Target, the reductase subunit HsaB of a bacterial flavin-dependent monooxygenase: MIDIDPFDHDAIRLRKAFGCFPSGVTAVCATVDGEPVGMAASSFTSVSVTPPLVSVCVQDTSETWPRLRTRTRLGLSVLAEGHDETCLSLSNKTGDRFAKVEWDQSVQGSIFVHGASLWLDCSLHAELPAGDHAIVVLEVHGLRADPDTPPLVFHGSRFRRLAAL

Starting design, a 91-residue minibinder: GYKLDLSGVKYDEDSPHPFIDLLTLPQLRDLRRGVRRALRELRRIEREMERAGESGSPDMKYVRKKIAVAELDLAFAEHAIEEKEAEERRQ

Predicted complex (target, then binder):
């Protein structure tokens, strides 16, 4: 019998419980004022095929997102095995997020991380408030997929490697 | 009136730190130090705004949100440090 305990509002316990859901890591990046700007998120979800929509969640106090949302285009990169340092660099709260990141810029200002398994060239479609975050919905205008590239997987507070069955 | 200036707060709270347990112990200690510095500055700004009569303003609401997020990040960092220190003692 599965017994569900009432939630006790312990934020540390909740964060660890969310880690039971295996996720990818997506970099969301663009050039702003001539400099690379971006962040890493584990909340990427496909949303719609027609129109082609994806989503990520951003903290409502983010200082990065207000800069990114001003751009016509945003580059999304689904990170791959070997991007451990790239993920941590893009999550840096106090330093240069791009110091250990290899990237290209499109003519429309999207930034794409080298070696990713999927690249999406997007524009902002909608922002939906959701508690202490917003669900940011992005429309896809272009993509490139390298499906044989092994993804970076986050689960149980660790990076994991996928195994063949 | 009062003009809010957050330029001295060098801390971006764009998400809870989901990858915090991947940080090394030195990196966690650096994070904790940075969050503590940010909290000191945010709390100083909050007191300035209280003295300026801004306690009910939208700007004060925003500052208090940033304090709450920074306090949460500090709790995450301190918990992760405790876990890492316990792991090193078992090795």
């Amino acid at each position: 019998m599965i017994d569900i305990d009432p939630f006790d509002h312990d934020a540390i316990r909740l964060r660890k419980a969310f880690g039971c859901f295996p996720s990818g890591v997506t970099a969301v990046c663009a050039t702003v004022d001539g400099e690379p700007v971006g962040m890493a998120a584990s909340s990427f979800t496909s949303v719609s095929v027609t129109p082609p929509l994806v989503s990520v969640c951003v903290q409502d106090t983010s200082e990065t997102w207000p800069r990114l949302r001003t751009r016509t285009r945003l580059g999304l990169s689904v990170l791959a095995e070997g991007h451990d340092e790239t993920c941590l660099s893009l999550s840096n709260k106090t330093g240069d997020r791009f110091a250990k990141v290899e990237w290209d810029q499109s003519v429309q200002g999207s930034i794409f991380v080298h070696g990713a398994s999927l690249w999406l060239d997007c524009s902002l479609h909608a922002e939906l408030p959701a508690g202490d975050h917003a669900i940011v919905v992005l429309e896809v205008h272009g993509l490139r997929a390298d499906p044989d590239t092994p993804p970076l997987v986050f689960h149980g507070s660790r990076f994991r490697r996928l195994a063949a069955l | 009136g009062y003009k809010l200036d957050l330029s001295g707060v060098k801390y971006d709270e764009d998400s809870p730190h989901p990858f915090i347990d991947l940080l090394t112990l030195p990196q966690l200690r650096d994070l904790r130090r940075g969050v503590r510095r940010a909290l000191r500055e945010l709390r100083r700004i909050e007191r300035e705004m209280e003295r300026a009569g801004e306690s009910g303003s939208p700007d004060m609401k925003y500052v208090r949100k940033k304090i709450a997020v920074a306090e949460l990040d500090l709790a995450f960092a301190e918990h992760a440090i405790e876990e890492k220190e316990a792991e090193e003692r078992r090795q």

The site on the target combined a largely nonpolar patch (V25, A40, C87, L88, F154, F159), a polar stretch from Q59 to T64, a loop bearing K93 and R97, and a helix presenting A11, I12, R15 and K16. The binder met it mainly through a long loop near its N terminus and through its second helix. All structures and outcomes below were computed rather than measured, and are plausible but untested predictions. Each mutant was compared with the incumbent, the best design up to that point. Changes are always in the binder, and target residues are marked as such.

The first mutant was D12→H + K65→R + F76→G. In the loop, D12 had hydrogen-bonded to target E63, T64 and K93. In the second helix, K65 had paired with target D60, and F76 had rested against target A11, I12 and R15. The modelled interface deteriorated. R65 kept the salt bridge, but H12 held only target K93, and G76 was left almost out of contact. Losing the aspartate's hydrogen bonds or the aromatic cover on the target helix could each explain the result.

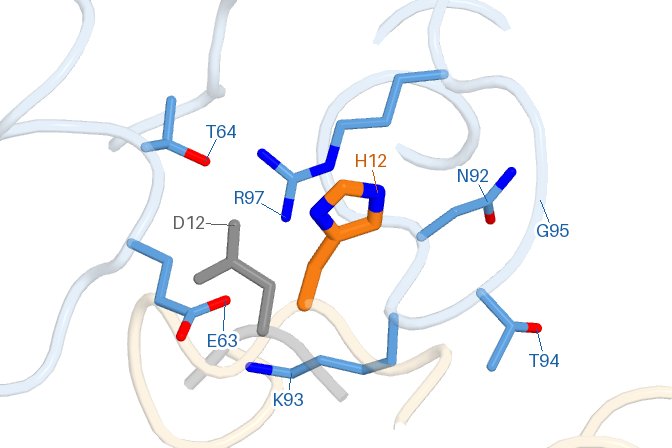
D12→H near target E63, T64 and K93, with the old side chain gray, the new one orange and target residues blue, as in all close-ups. Each close-up shows one of several predicted models, with close polar atoms joined by dashes; some don't hold up in repeat predictions, and the text doesn't count them.

R36→K + S55→A + K61→R altered the first helix, a loop and the second helix, at positions that had made no lasting contact with the target. Predicted binding was unchanged. The new residues also stayed clear of the target, as might be expected of conservative changes outside the interface.

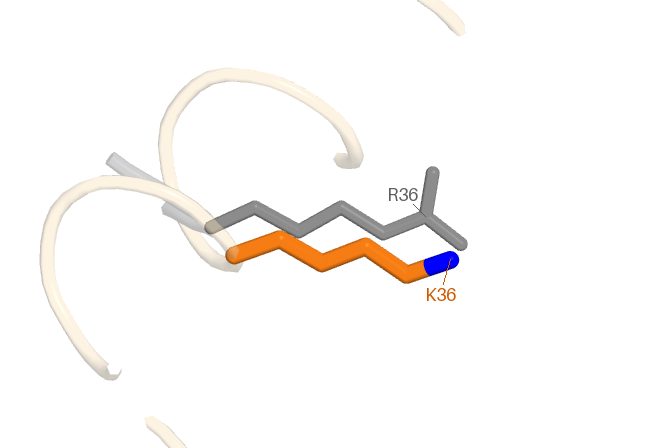
R36→K, with no target residue near enough to be drawn.

In D14→E + V69→S, loop residue D14 had lain against target M39 and S62, shared a backbone hydrogen bond with target Q59 and formed a salt bridge with target R97. V69, in the second helix, had only grazed target Q59 and T61. The modelled interface was about as good as before. E14 still paired with target R97, and S69 hydrogen-bonded to target Q59. The loop apparently accommodated a longer acid, and the serine's new bond brought no net gain.

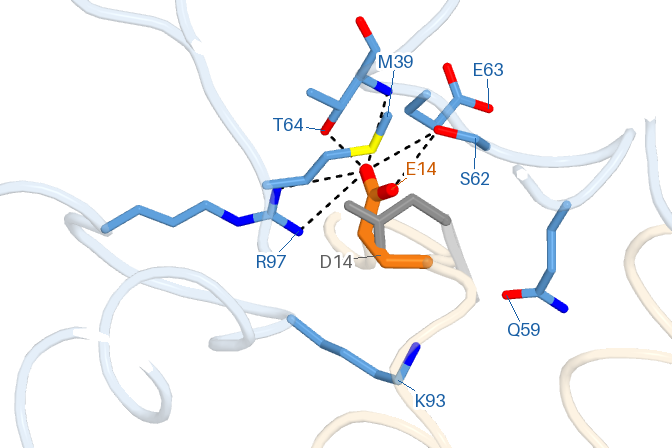
D14→E among target M39, Q59, T64, K93 and R97.

D14→Y + E83→L removed two acids, the partner of target R97 and a second-helix partner of target K16. This mutant was predicted to bind more weakly. Y14 packed against target M39, A40 and R97 and hydrogen-bonded to the A40 backbone, while L83 hardly reached target K16. The new packing probably did not make up for the lost charge pairs and the lost backbone bond to target Q59.

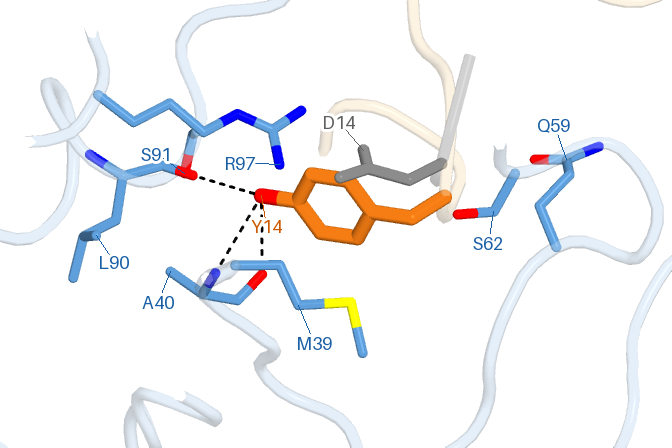
D14→Y beside target M39, A40 and R97.

D14→Q + F76→Y + H79→R replaced the same loop aspartate along with two second-helix residues that had covered target I12, F76 also reaching target A11 and R15. Predicted binding was weaker. Q14 bonded to the backbone of target A40 and lay against target R97 without a salt bridge. Y76 and R79 both kept target I12, although Y76 lost target A11. Removing an acid and adding a base may have suited this arginine- and lysine-bearing surface poorly, but no change was tested alone.

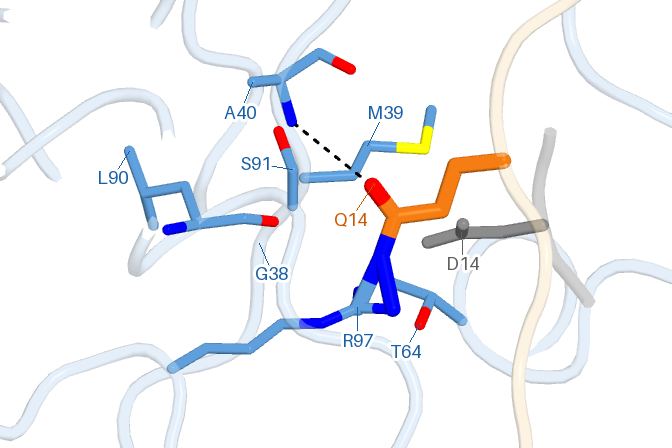
D14→Q near target M39, A40 and R97.

Next came D14→N + S15→V + H79→D. Besides the contacts of D14 with target R97 and of H79 with target I12, this involved a loop serine that had only skimmed target Q59 and K93. The modelled interface neither improved nor deteriorated, although the binder shifted its pose. N14 hydrogen-bonded to target T64, V15 made a backbone bond with target S91, and D79 added a salt bridge to target K16. The charge pair with target R97 was thus dispensable here, perhaps because the new contacts compensated.

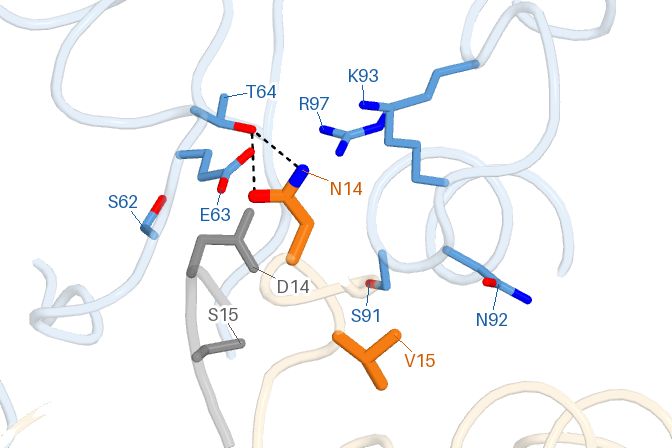
D14→N + S15→V near target T64, S91, K93 and R97.

In K10→D + Y11→E + Y62→I, loop residue K10 had been at the edge of target K93 and T94, Y11 had packed against target K93, and Y62, in the second helix, against target T61. Predicted binding stayed about level. D10 and I62 made no persistent contact and E11 just brushed target E63, while D14 gained bonds to target E63 and T64. The tyrosines' packing appeared to be replaceable.

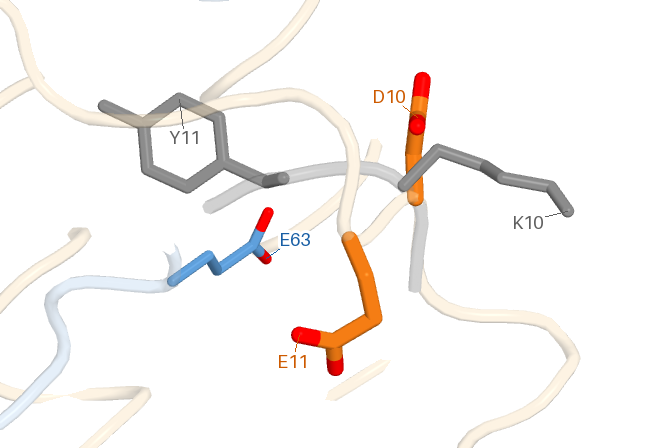
K10→D + Y11→E near target E63, with the old binder laid onto the new pose.

D12→V + D14→L put hydrophobic side chains in place of both aspartates that had tied the loop to target Q59, E63, T64, K93 and R97. The modelled interface deteriorated, and the binder could not be placed with confidence. No new contacts could therefore be assigned. Side chains unable to form hydrogen bonds were presumably a poor match for this polar region.

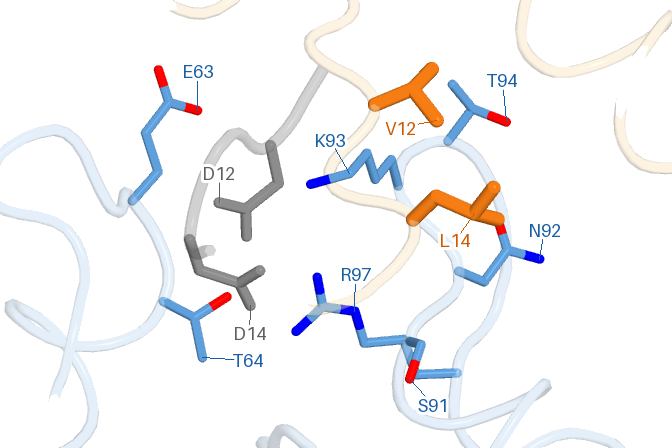
D12→V + D14→L near target E63, T64, K93 and R97, with the mutant laid onto the earlier design's pose.

G34→A + V69→A changed a first-helix glycine with no regular target contact and the valine that had grazed target Q59 and T61. This mutant was predicted to bind more tightly and became the incumbent. Both alanines met the target only lightly, A34 at target T94, but binder E13 and K66 gained hydrogen bonds to target T61. Alanine favors helices more than glycine or valine does, and the smaller residue at 69 may have let the second helix settle differently. The two contributions could not be separated.

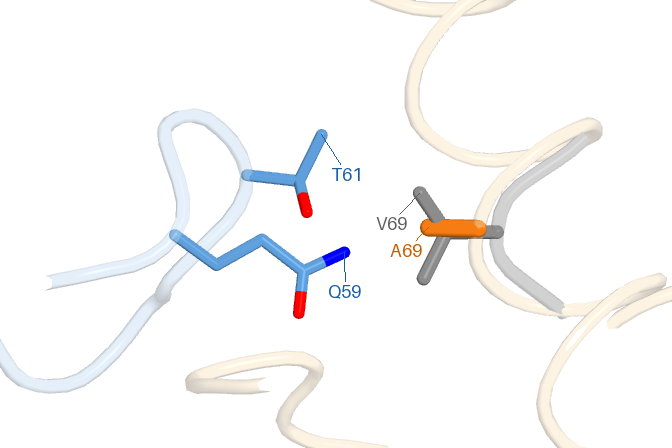
V69→A facing target Q59 and T61.

L23→A + L31→F + K65→A involved a loop leucine at the margin of target L88, a first-helix leucine against target K93, and the lysine paired with target D60. The modelled interface deteriorated. A23 and F31 kept much the same contacts as their predecessors, whereas A65 could form no salt bridge, and binder E13 lost a hydrogen bond to target T61. The missing charge pair was the most evident candidate for the cause.

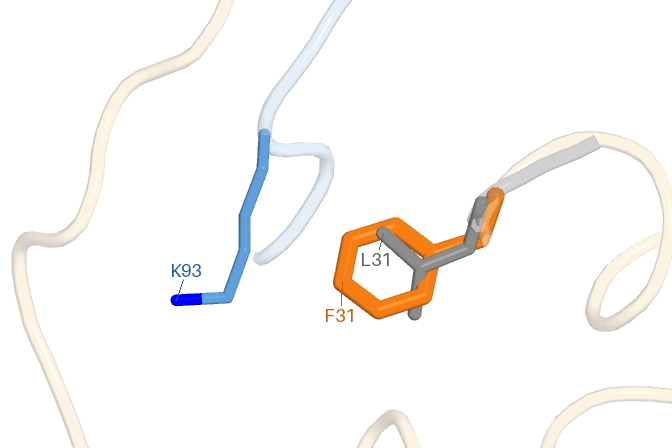
L31→F against target K93.

Both changes in E13→N + P18→E lay in the loop, where E13 had hydrogen-bonded to target T61 and S62, and P18 had packed against target F154. Predicted binding was stronger, and both changes were carried forward. N13 now lay against target K93, and E18 kept the contact with target F154. Binder D12, D14 and S15 gained hydrogen bonds to target R97, S62 and K93, respectively. Releasing the proline's constraint may have let the loop fit better, and removing E13, which in the starting design sat near target E63, may have eased repulsion.

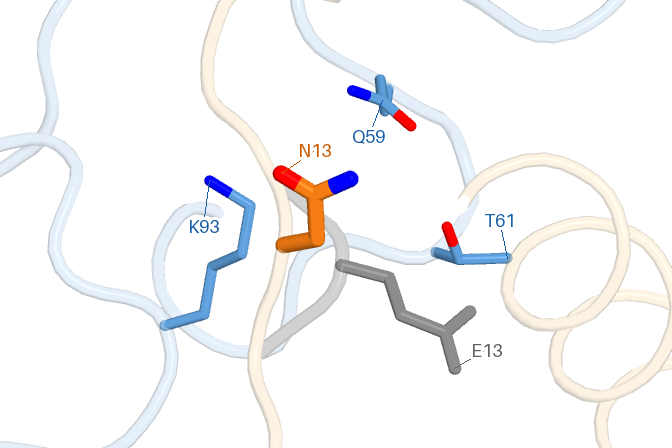
E13→N near target Q59, T61 and K93.

D21→F + E83→R replaced a loop aspartate that had bridged to target R15 and K16 and bonded to target S157, together with the glutamate paired with target K16. The mutant was predicted to bind about as well as the incumbent. F21 packed against target K16 and S157, and R83 brought a like charge close to target K16. New salt bridges, from binder E18 to target R15 and from binder D73 to target K93, may have offset the losses.

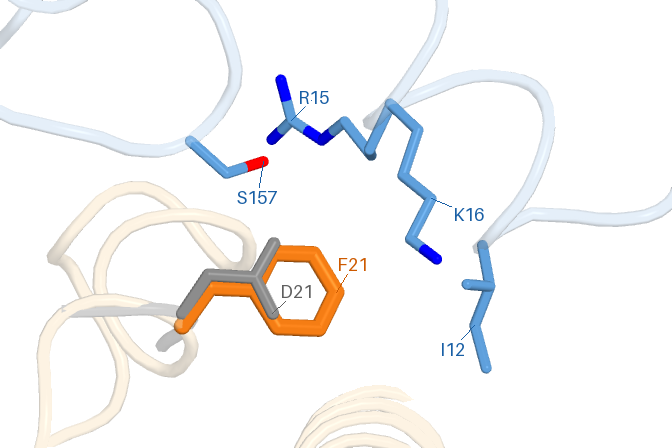
D21→F near target R15, K16 and S157.

In K10→N + F19→R + H79→Q, K10 had been peripheral to target K93 and T94, and H79 had touched target I12. Loop residue F19 had been nestled among target V25, S42, C87 and F154. Predicted binding weakened. N10 and Q79 preserved the earlier contacts, while R19 hydrogen-bonded to target A40, S42 and S91 but gave up target V25 and F154. Placing a charge in this largely nonpolar pocket probably cost more than the hydrogen bonds returned.

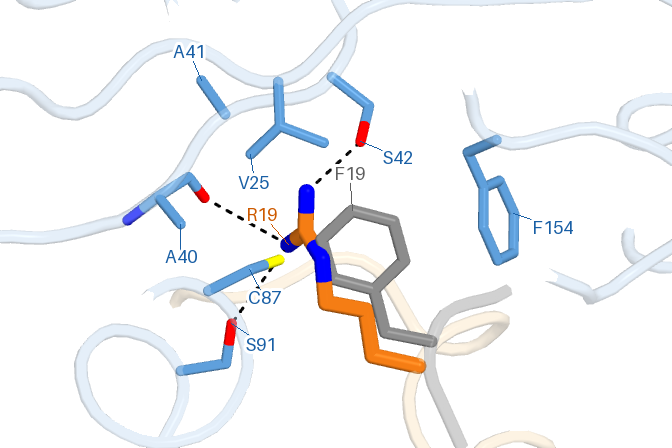
F19→R among target V25, A40, S42, C87, S91 and F154.

S15→P + A75→E changed a loop serine that had hydrogen-bonded to target Q59 and K93, and a second-helix alanine just within reach of target I12. The modelled interface deteriorated. P15 packed against target S91 and K93 but made neither hydrogen bond, and E75 met target I12 while approaching the acidic target D10. Proline's rigid backbone, which lacks an amide hydrogen, and the new repulsion were both plausible causes.

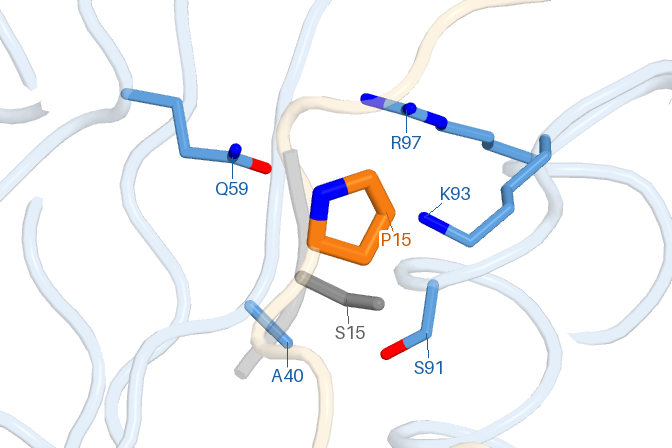
S15→P near target Q59, S91 and K93.

Before E18→S + L23→S + K65→P, E18 had lain on target F154, L23 had been at the fringe of target L88, and K65 had paired with target D60. The mutant was predicted to bind more weakly. S18 still met target F154, but S23 drew away and P65 lost the salt bridge, as A65 had. A proline may also have distorted the second helix.

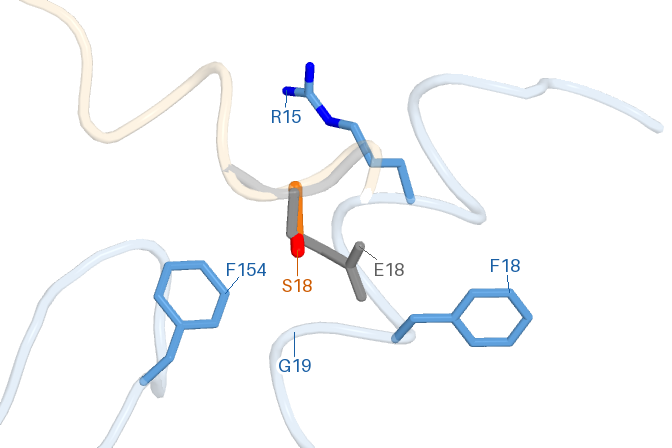
E18→S near target R15, F18 and F154.

P16→S + L22→P + K65→R altered a loop proline that had packed against target A41 and S42, a loop leucine in contact with target L88, F154, R158 and F159, and again the partner of target D60. The modelled interface improved, and the mutant replaced the incumbent. S16 hydrogen-bonded through its backbone to target R15 and Q59, P22 retained only target F159, and R65 kept the salt bridge. Nearby, binder D14 bonded to the backbone of target Q59, S15 bonded to target H133, and H17 met target F18. Freeing the backbone at 16 may have allowed a loop arrangement that outweighed the lost leucine packing, though no single change could be credited.

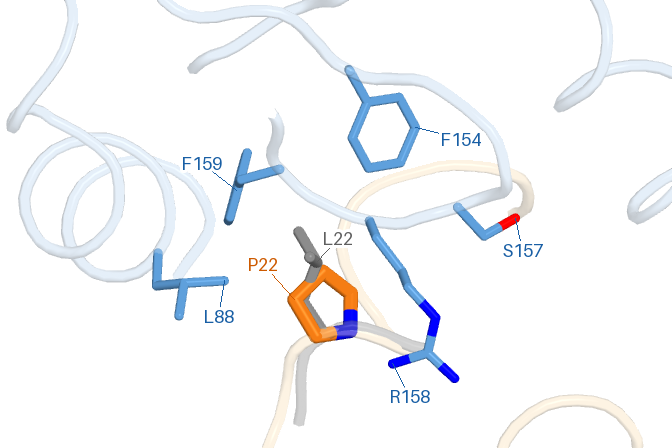
L22→P near target L88, F154, R158 and F159.

That mutant was the best design overall and carried E13→N + P16→S + P18→E + L22→P + G34→A + K65→R + V69→A. Its modelled interface was confidently placed and far better than that of the starting design.

Final design: GYKLDLSGVKYDNDSSHEFIDPLTLPQLRDLRRAVRRALRELRRIEREMERAGESGSPDMKYVRRKIAAAELDLAFAEHAIEEKEAEERRQ

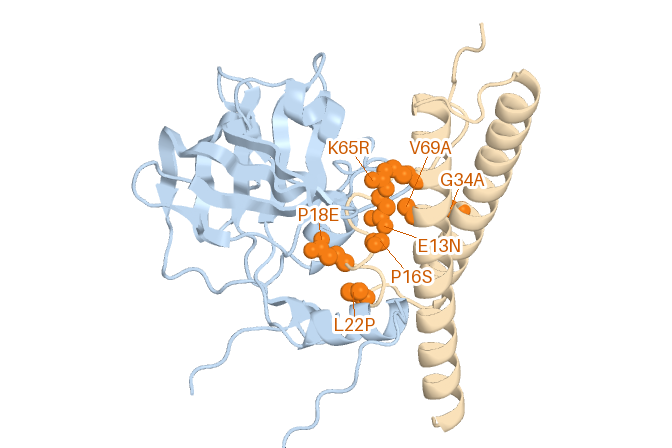
The final complex, with the target pale blue, the binder pale orange and the side chains that differ from the start as orange spheres.

Because every mutant combined changes, the preferences at single positions remain inferences. The predictions favored a binder loop that set an aromatic residue, F19, into the pocket formed by target V25, C87 and F154, and offered hydrogen-bonding side chains to the polar region around target Q59, T64, K93 and R97. Aspartate served at 12 and 14, and 14 also tolerated glutamate or, with a shifted pose, asparagine. The favored loop had asparagine at 13, serine and glutamate in place of the prolines at 16 and 18, and a proline at 22. On the helices, the predictions favored lysine or arginine at 65 opposite target D60, phenylalanine at 76 over target A11 and I12, and alanines at 34 and 69. The acids at 21 and 83 and the tyrosines at 11 and 62 appeared replaceable.

Weaker predicted binding accompanied hydrophobic residues at 12 and 14, arginine in the pocket at 19, proline at 15, an acid at 75 near target D10, a smaller side chain at 23, and the loss of the base at 65 or the phenylalanine at 76. These are the changes that the predictions advise against.